Engineer: The binder covers a stretch of two helices and their neighbouring loops on a protein-glutamate methylesterase from Cytophagales, possibly one domain of the full protein.

The target sequence is: MDKSTFYPIVGIGFSAGGIEALLTFLTHLPKPAGASFVIIPQLSIDDESLLDKMLKRCTHLHISWINNGVIPKPERAYLLPPGHQLDFKNQAFLLRPYLSQHKTNQMIDRGFTALAYAFQRRVIGIVLSGTGKDGLSGVKAIEKQGGIVFVQHPETALFQSMPASIIAENHPDMVATPEELAEILTRML

The starting design, a 64-residue minibinder, is: EDDIEIYLKFFKKLLKKIREKYGKDPDKDQAEEAIKELVKENKIDPEEYDEIEEFIFMEFRIEN

Predicted structure:
Amino acid sequence: MDKSTFYPIVGIGFSAGGIEALLTFLTHLPKPAGASFVIIPQLSIDDESLLDKMLKRCTHLHISWINNGVIPKPERAYLLPPGHQLDFKNQAFLLRPYLSQHKTNQMIDRGFTALAYAFQRRVIGIVLSGTGKDGLSGVKAIEKQGGIVFVQHPETALFQSMPASIIAENHPDMVATPEELAEILTRML
Amino acid sequence: EDDIEIYLKFFKKLLKKIREKYGKDPDKDQAEEAIKELVKENKIDPEEYDEIEEFIFMEFRIEN
């Protein structure tokens, strides 16, 4: 069994209150984590430097902004830049410009759907704290393509409605605290 | 690594305090008041105020 050719692609979607949950999740990962991470915030980020700085302070993972043509690699976390939607071509990142301000509430849905189609059963989708229902159709796409879905336990989320909507409409494979989700991921790898 | 854990515990404490006192929709002044209060209580360097505020504004979707 050759570990160099298999690793999950972990998509992480969140909005309000999700930065703290994300940081907690990442700090509880081992070194090596054994996975590639794609960070899909649904936040209004005018200054991209803060989230990047906080991530770099809190994890051993190599943090970078998503760039076109890059195939996600293990031990790296890729941050979706503002103003862009996530897609893939031949399993390489493809950023699509977001020309309309009308659909920012679908950022997680679109990113998760792109991951599901590109990587199918390799995908683990994680939904953390947030408002609204972004991520719900994306989670369904992940499951349909054979991926796994984790959700932050709503009682531990600063904003419960995003994780709660997933649980209400879906049967996630795990519902747990961010710390526990990191532990569960580690045991699977 | 120990610094990271202290950093996160402070942010978790701050988020919880704001949520308990002001709910899900604190305004800018309410958030600033809570930040100043907790920073003083924990003897956090005043130079970190702006970064802490920006984090709280992002977490609660407070417009600057």

Analyst: That surface mixes hydrophobic side chains, such as the target's Ile19, Leu50 and Met54, with charged ones, including Glu20 and Arg57. The binder meets it mainly with helices 1 and 3. All the structures and binding effects here are computed, not measured.

Engineer: The first step pairs I4R in helix 1 with I35A in helix 2. What happens?

Analyst: Predicted affinity increases greatly, and both replacements enter the current lead. The binder's Ile4 lies against the target's Arg57 and Cys58, while Arg4 reaches Cys58 and Thr59. Arginine may suit this polar edge, since its stem can pack while its tip stays in water. Position 35 makes no lasting contact either way, but its contribution cannot be separated.

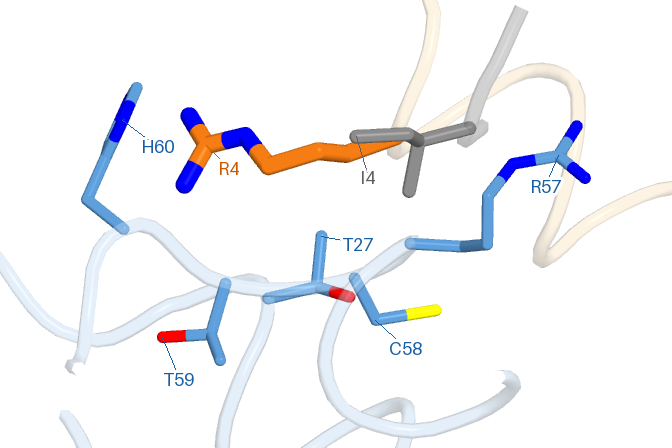
I4R near the target's Arg57, Cys58 and Thr59, with the old side chain gray, the new one orange and target residues blue. Dashes in these pictures mark polar contacts in a single prediction; the discussion ignores those that don't recur across predictions.

Engineer: What about R4M, with M58V in helix 3?

Analyst: A large predicted loss. The binder's Met4 trades the target's Thr59 for Leu23. Its Met58 spans the target's Ile19, Leu43, Ile45 and Met54, but valine reaches only Ile19, and the binder shifts. Valine may underfill that hydrophobic patch.

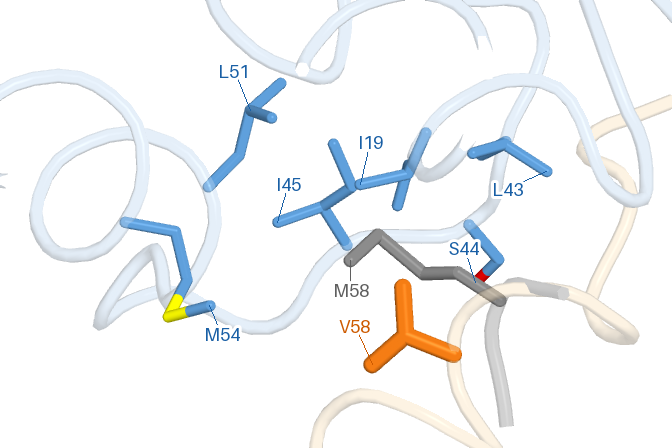
M58V beside the target's Ile19, Leu43, Ile45 and Met54.

Engineer: And E51A with E59T, both in helix 3?

Analyst: Predicted affinity decreases sharply, and no reliable pose emerges. In the current lead, the binder's Glu51 rests on the target's Leu50 and Met54 and forms a salt bridge with Lys53. Its Glu59 hydrogen-bonds to the target backbone from Gly17 through Glu20, where a helix begins. Exposed amides at a helix start welcome a carboxylate, which threonine probably cannot imitate.

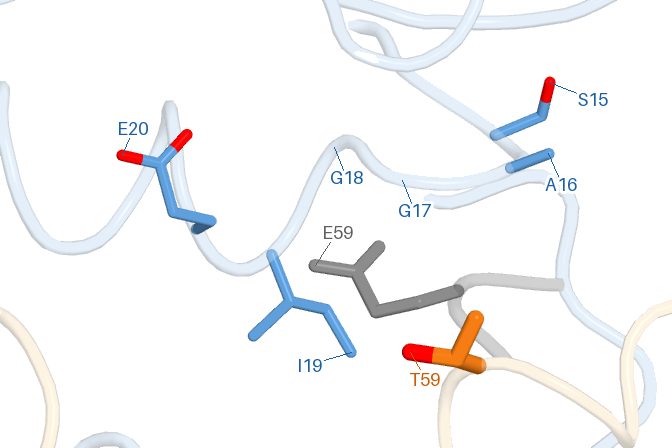
E59T beside the target's Gly17, Gly18, Ile19 and Glu20.

Engineer: How does K12E in helix 1 fare with R61V in the tail?

Analyst: The predicted loss is large. The binder's Lys12 forms a salt bridge with the target's Glu20, whereas Glu12 puts two negative charges together. Valine also gives up the binder Arg61's contacts with the target's Ala16 and Thr131. Repulsion is a plausible cause, though not an isolated one.

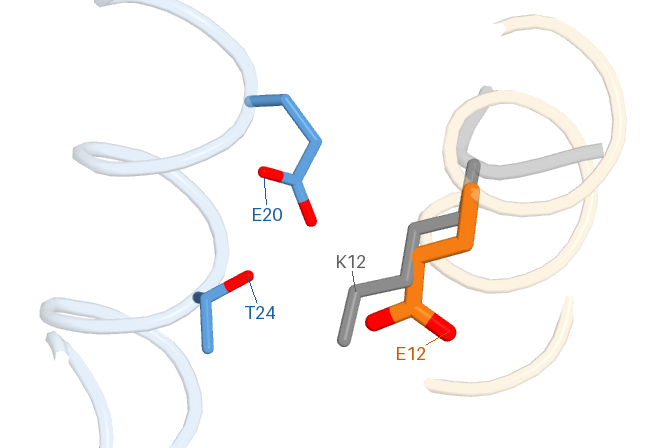
K12E near the target's Glu20 and Thr24.

Engineer: Next come L15Y in helix 1, and E48L and M58I in helix 3.

Analyst: Predicted affinity falls steeply. The binder's Tyr15 keeps leucine's contact with the target's Glu20 and adds Leu158, while its Leu48 loses a backbone hydrogen bond to the target's Lys53. In a shifted pose, isoleucine at 58 touches the target's Ile19, Leu50 and Met54 but leaves Leu43 and Ile45. Like valine, it branches close to the backbone, which may fit poorly here.

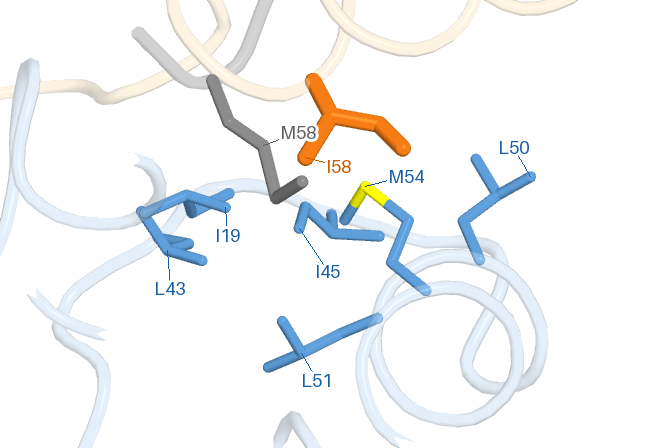
M58I among the target's Ile19, Leu43, Ile45, Leu50 and Met54.

Engineer: What do Y7F in helix 1 and R61E do?

Analyst: Predicted affinity is about unchanged, so neither is kept. The binder's Phe7 retains the target's Arg57 but loses tyrosine's contacts with Met54 and Cys58. Its Glu61 still touches the target's Ala16 and now hydrogen-bonds to Thr131, suggesting that position 61 accepts either charge.

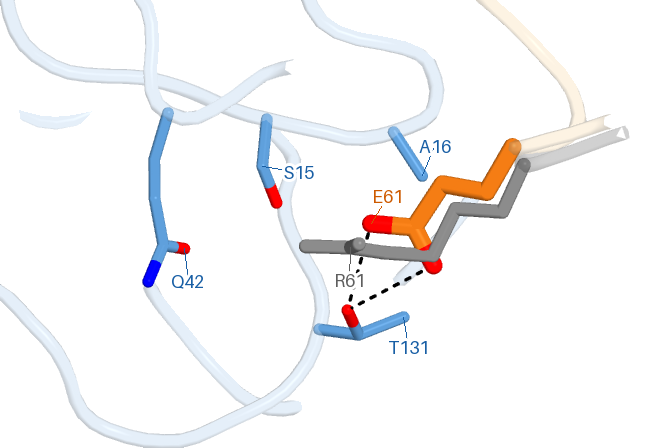
R61E near the target's Ala16 and Thr131.

Engineer: Suppose K12R and R19Y in helix 1 accompany E59Y.

Analyst: That brings a large predicted loss, with no dependable pose. Arginine preserves the charge that the binder's Lys12 offers the target's Glu20, while tyrosine replaces the binder's Arg19, which lies on the target's Leu158. At 59, a bulky ring replaces the backbone-binding carboxylate. That is a likely culprit, although the blame may be shared.

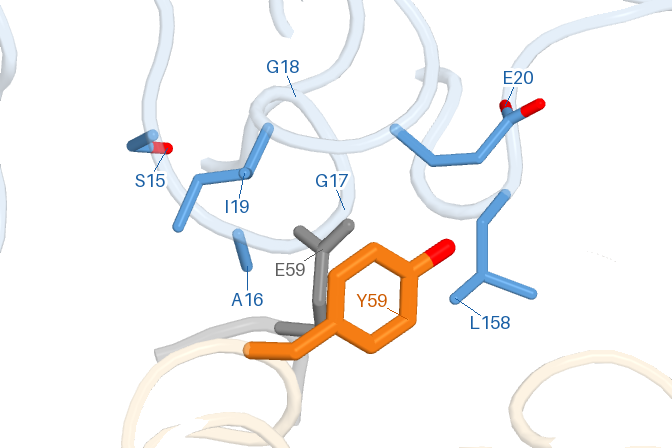
E59Y near the target's Gly17 through Glu20 and Leu158.

Engineer: How about L15V, E51I and, in the tail, E63K?

Analyst: Predicted affinity increases, and this becomes the current lead. The binder's Ile51 gives up the salt bridge with the target's Lys53 but stays against Leu50 and Met54, hydrophobic neighbours that may prefer isoleucine. Its Val15 only grazes the target's Glu20 and Leu158, and position 63 stays out of steady contact. The binder's Lys12 also loses its salt bridge, so that pairing seems dispensable. The credit belongs to the group.

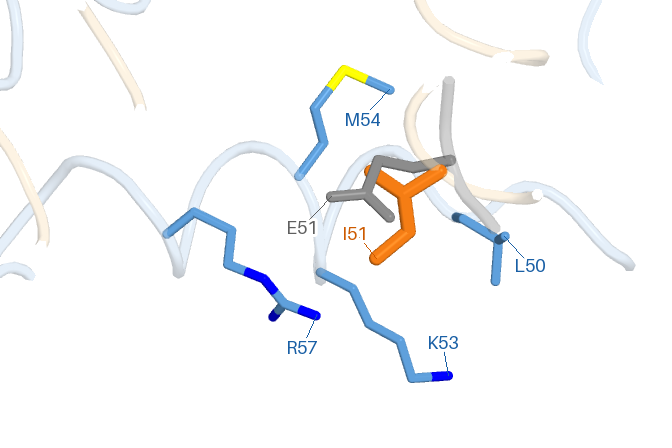
E51I beside the target's Leu50, Lys53, Met54 and Arg57.

Engineer: What follows from K13D in helix 1, E53F in helix 3 and N64Q at the tail's end?

Analyst: There is no appreciable predicted change, and the current lead stays. None of these binder positions holds a contact with the target before or after, which probably explains the indifference.

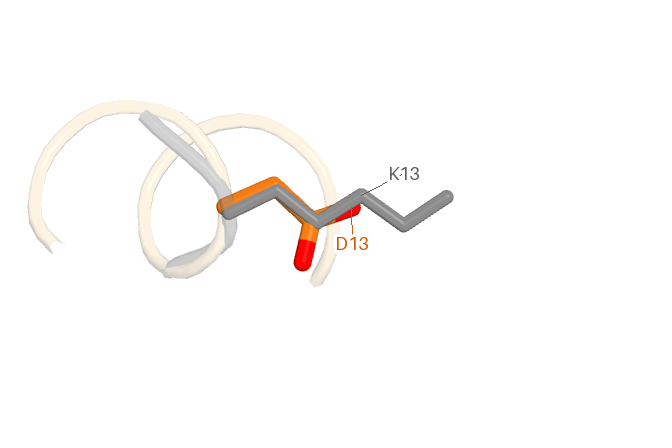
K13D, with no target residue near enough to be drawn.

Engineer: And K24L, in the loop after helix 1, with E48D?

Analyst: Predicted affinity holds level, so neither is adopted. The binder's Leu24 loses lysine's hydrogen bond to the backbone of the target's Leu158 but still nestles against Leu158 and Phe159, so packing may suffice there. Its Asp48 preserves the salt bridge that Glu48 now makes with the target's Arg57.

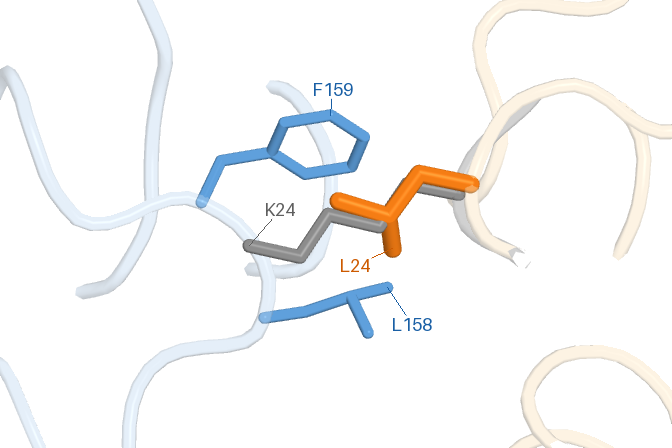
K24L against the target's Leu158 and Phe159.

Engineer: What of K24Q together with F55M and E59R in helix 3?

Analyst: The result is a large predicted loss. The binder moves, and its Gln24 leaves the target's Leu158 and Phe159 for hydrogen bonds to Gln160 and nearby backbone. Its Met55 keeps phenylalanine's contacts with the target's Ile19 and Met54, but not Glu20. Arginine at 59 finds no stable contact, plausibly because a positive group is ill suited to the amides at a helix start.

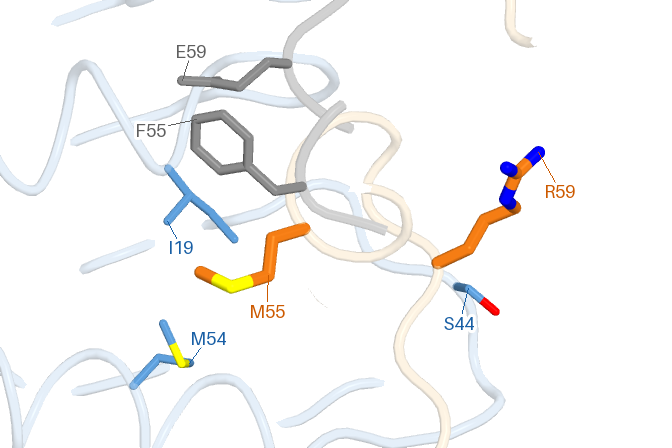
E59R and F55M with the target's Ile19, Ser44 and Met54, the old binder laid onto the new pose.

Engineer: Take E5D and L8A in helix 1, plus E59I.

Analyst: Predicted affinity decreases greatly, leaving the pose uncertain. The binder's Glu5 only brushes the target's Thr27, but its Leu8 covers Leu23, Thr24 and Thr27, which alanine is probably too small to do. Isoleucine at 59 has no side-chain hydrogen bonds to offer. Either of those two replacements could matter.

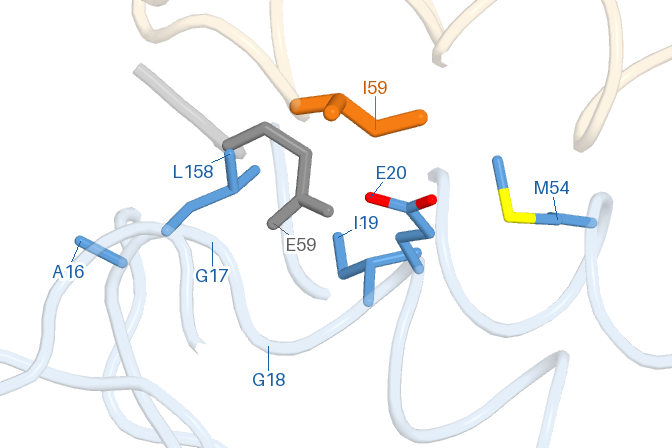
E59I near the target's Gly17, Gly18, Ile19 and Glu20.

Engineer: How does the combination of K24L, F55M and M58L do?

Analyst: It gives a predicted gain and becomes the current lead. The binder's Leu24 again lies on the target's Leu158 and Phe159. Its Met55 exchanges the target's Glu20 for Leu51, keeping Ile19 and Met54. Leucine at 58 lets go of the target's Met54 but retains Ile19, Leu43 and Ile45, unlike valine or isoleucine. The binder's Phe11 also picks up the target's Ile19 and Glu20. Since K24L looks neutral in its earlier pairing, repacking around 55 and 58 is the likelier source.

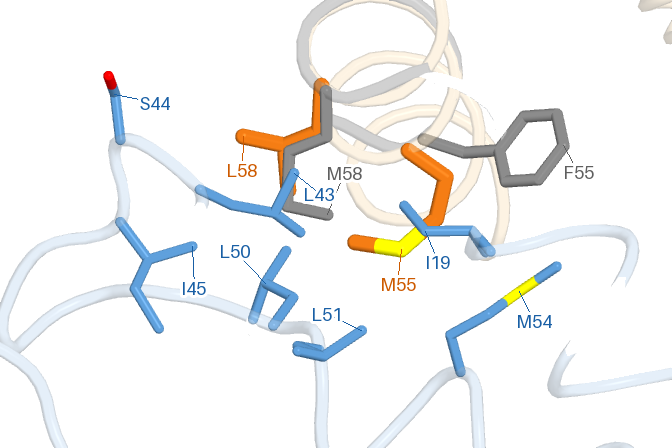
M58L and F55M among the target's Ile19, Leu43, Ile45, Leu51 and Met54.

Engineer: What about R19K and E48D, with E32L in helix 2?

Analyst: Predicted affinity drops sharply, and no pose is trustworthy. In the current lead, the binder's Arg19 touches the target's Leu158, its Glu48 pairs with the target's Arg57, and its Glu32 has no regular partner. E48D is tolerated earlier and R19K keeps the charge, so the contacts do not explain a loss this large.

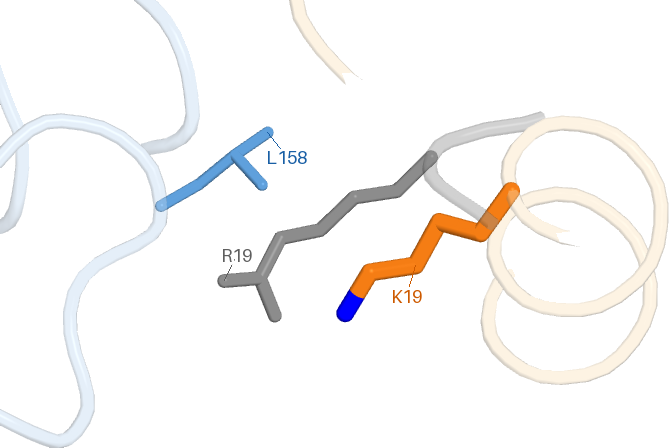
R19K beside the target's Leu158, the variant laid onto the earlier design's pose.

Engineer: And F11L in helix 1, with E54D and E59M in helix 3?

Analyst: A large predicted loss results. The pose changes, and the binder's Leu11 keeps the target's Ile19 and Glu20 but loses Leu23 and Met54. Its Asp54 touches the target's Leu50 without glutamate's hydrogen bonds to Ser49 and the Leu50 backbone. Its Met59 reaches the target's Leu158, but of the earlier hydrogen bonds only the main-chain link to Gly17 survives. Shorter side chains and the missing carboxylate may all contribute.

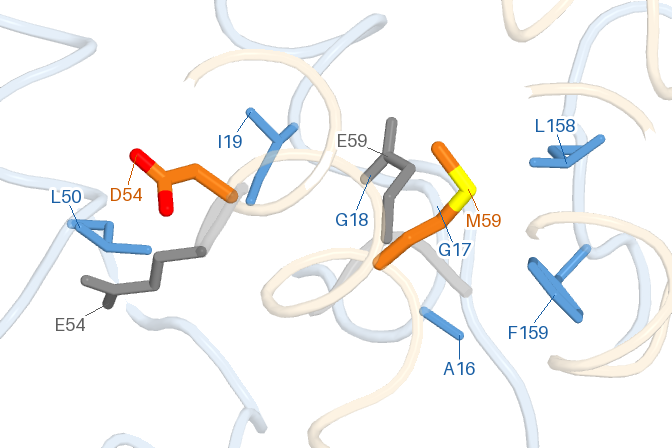
E59M and E54D near the target's Gly17, Ile19, Leu50 and Leu158.

Engineer: Which design comes out best overall?

Analyst: The one carrying I4R, L15V, K24L, I35A, E51I, F55M, M58L and E63K, with a confidently modelled interface and a large predicted gain over the start.

Its sequence is: EDDREIYLKFFKKLVKKIREKYGLDPDKDQAEEAAKELVKENKIDPEEYDIIEEMIFLEFRIKN

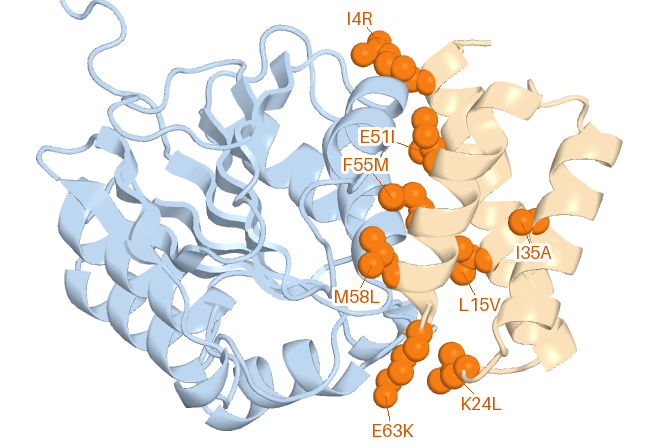
The final complex, with the target pale blue, the binder pale orange and side chains that differ from the start as orange spheres.

Engineer: So what does this target want from a binder?

Analyst: The predictions favor glutamate at binder position 59, facing the target backbone from Gly17 through Glu20. Every step replacing it brings a large predicted loss, though always alongside other replacements. They also favor a hydrophobic centre, with the binder's Leu8, Phe11, Ile51, Met55 and Leu58 covering the target's Ile19, Leu23, Leu43, Ile45, Leu50 and Met54.

Around that centre, the preferred design places its Arg4 by the target's Cys58 and Thr59, an acid at 48 by the target's Arg57, and its Glu54 by the target's Ser49. Its Arg19 and Leu24 rest on the target's Leu158. The predictions argue against removing the carboxylate at 59, putting valine or isoleucine at 58, shrinking 8 or 11, or placing an acid at 12 opposite the target's Glu20, though each warning rests on combined replacements.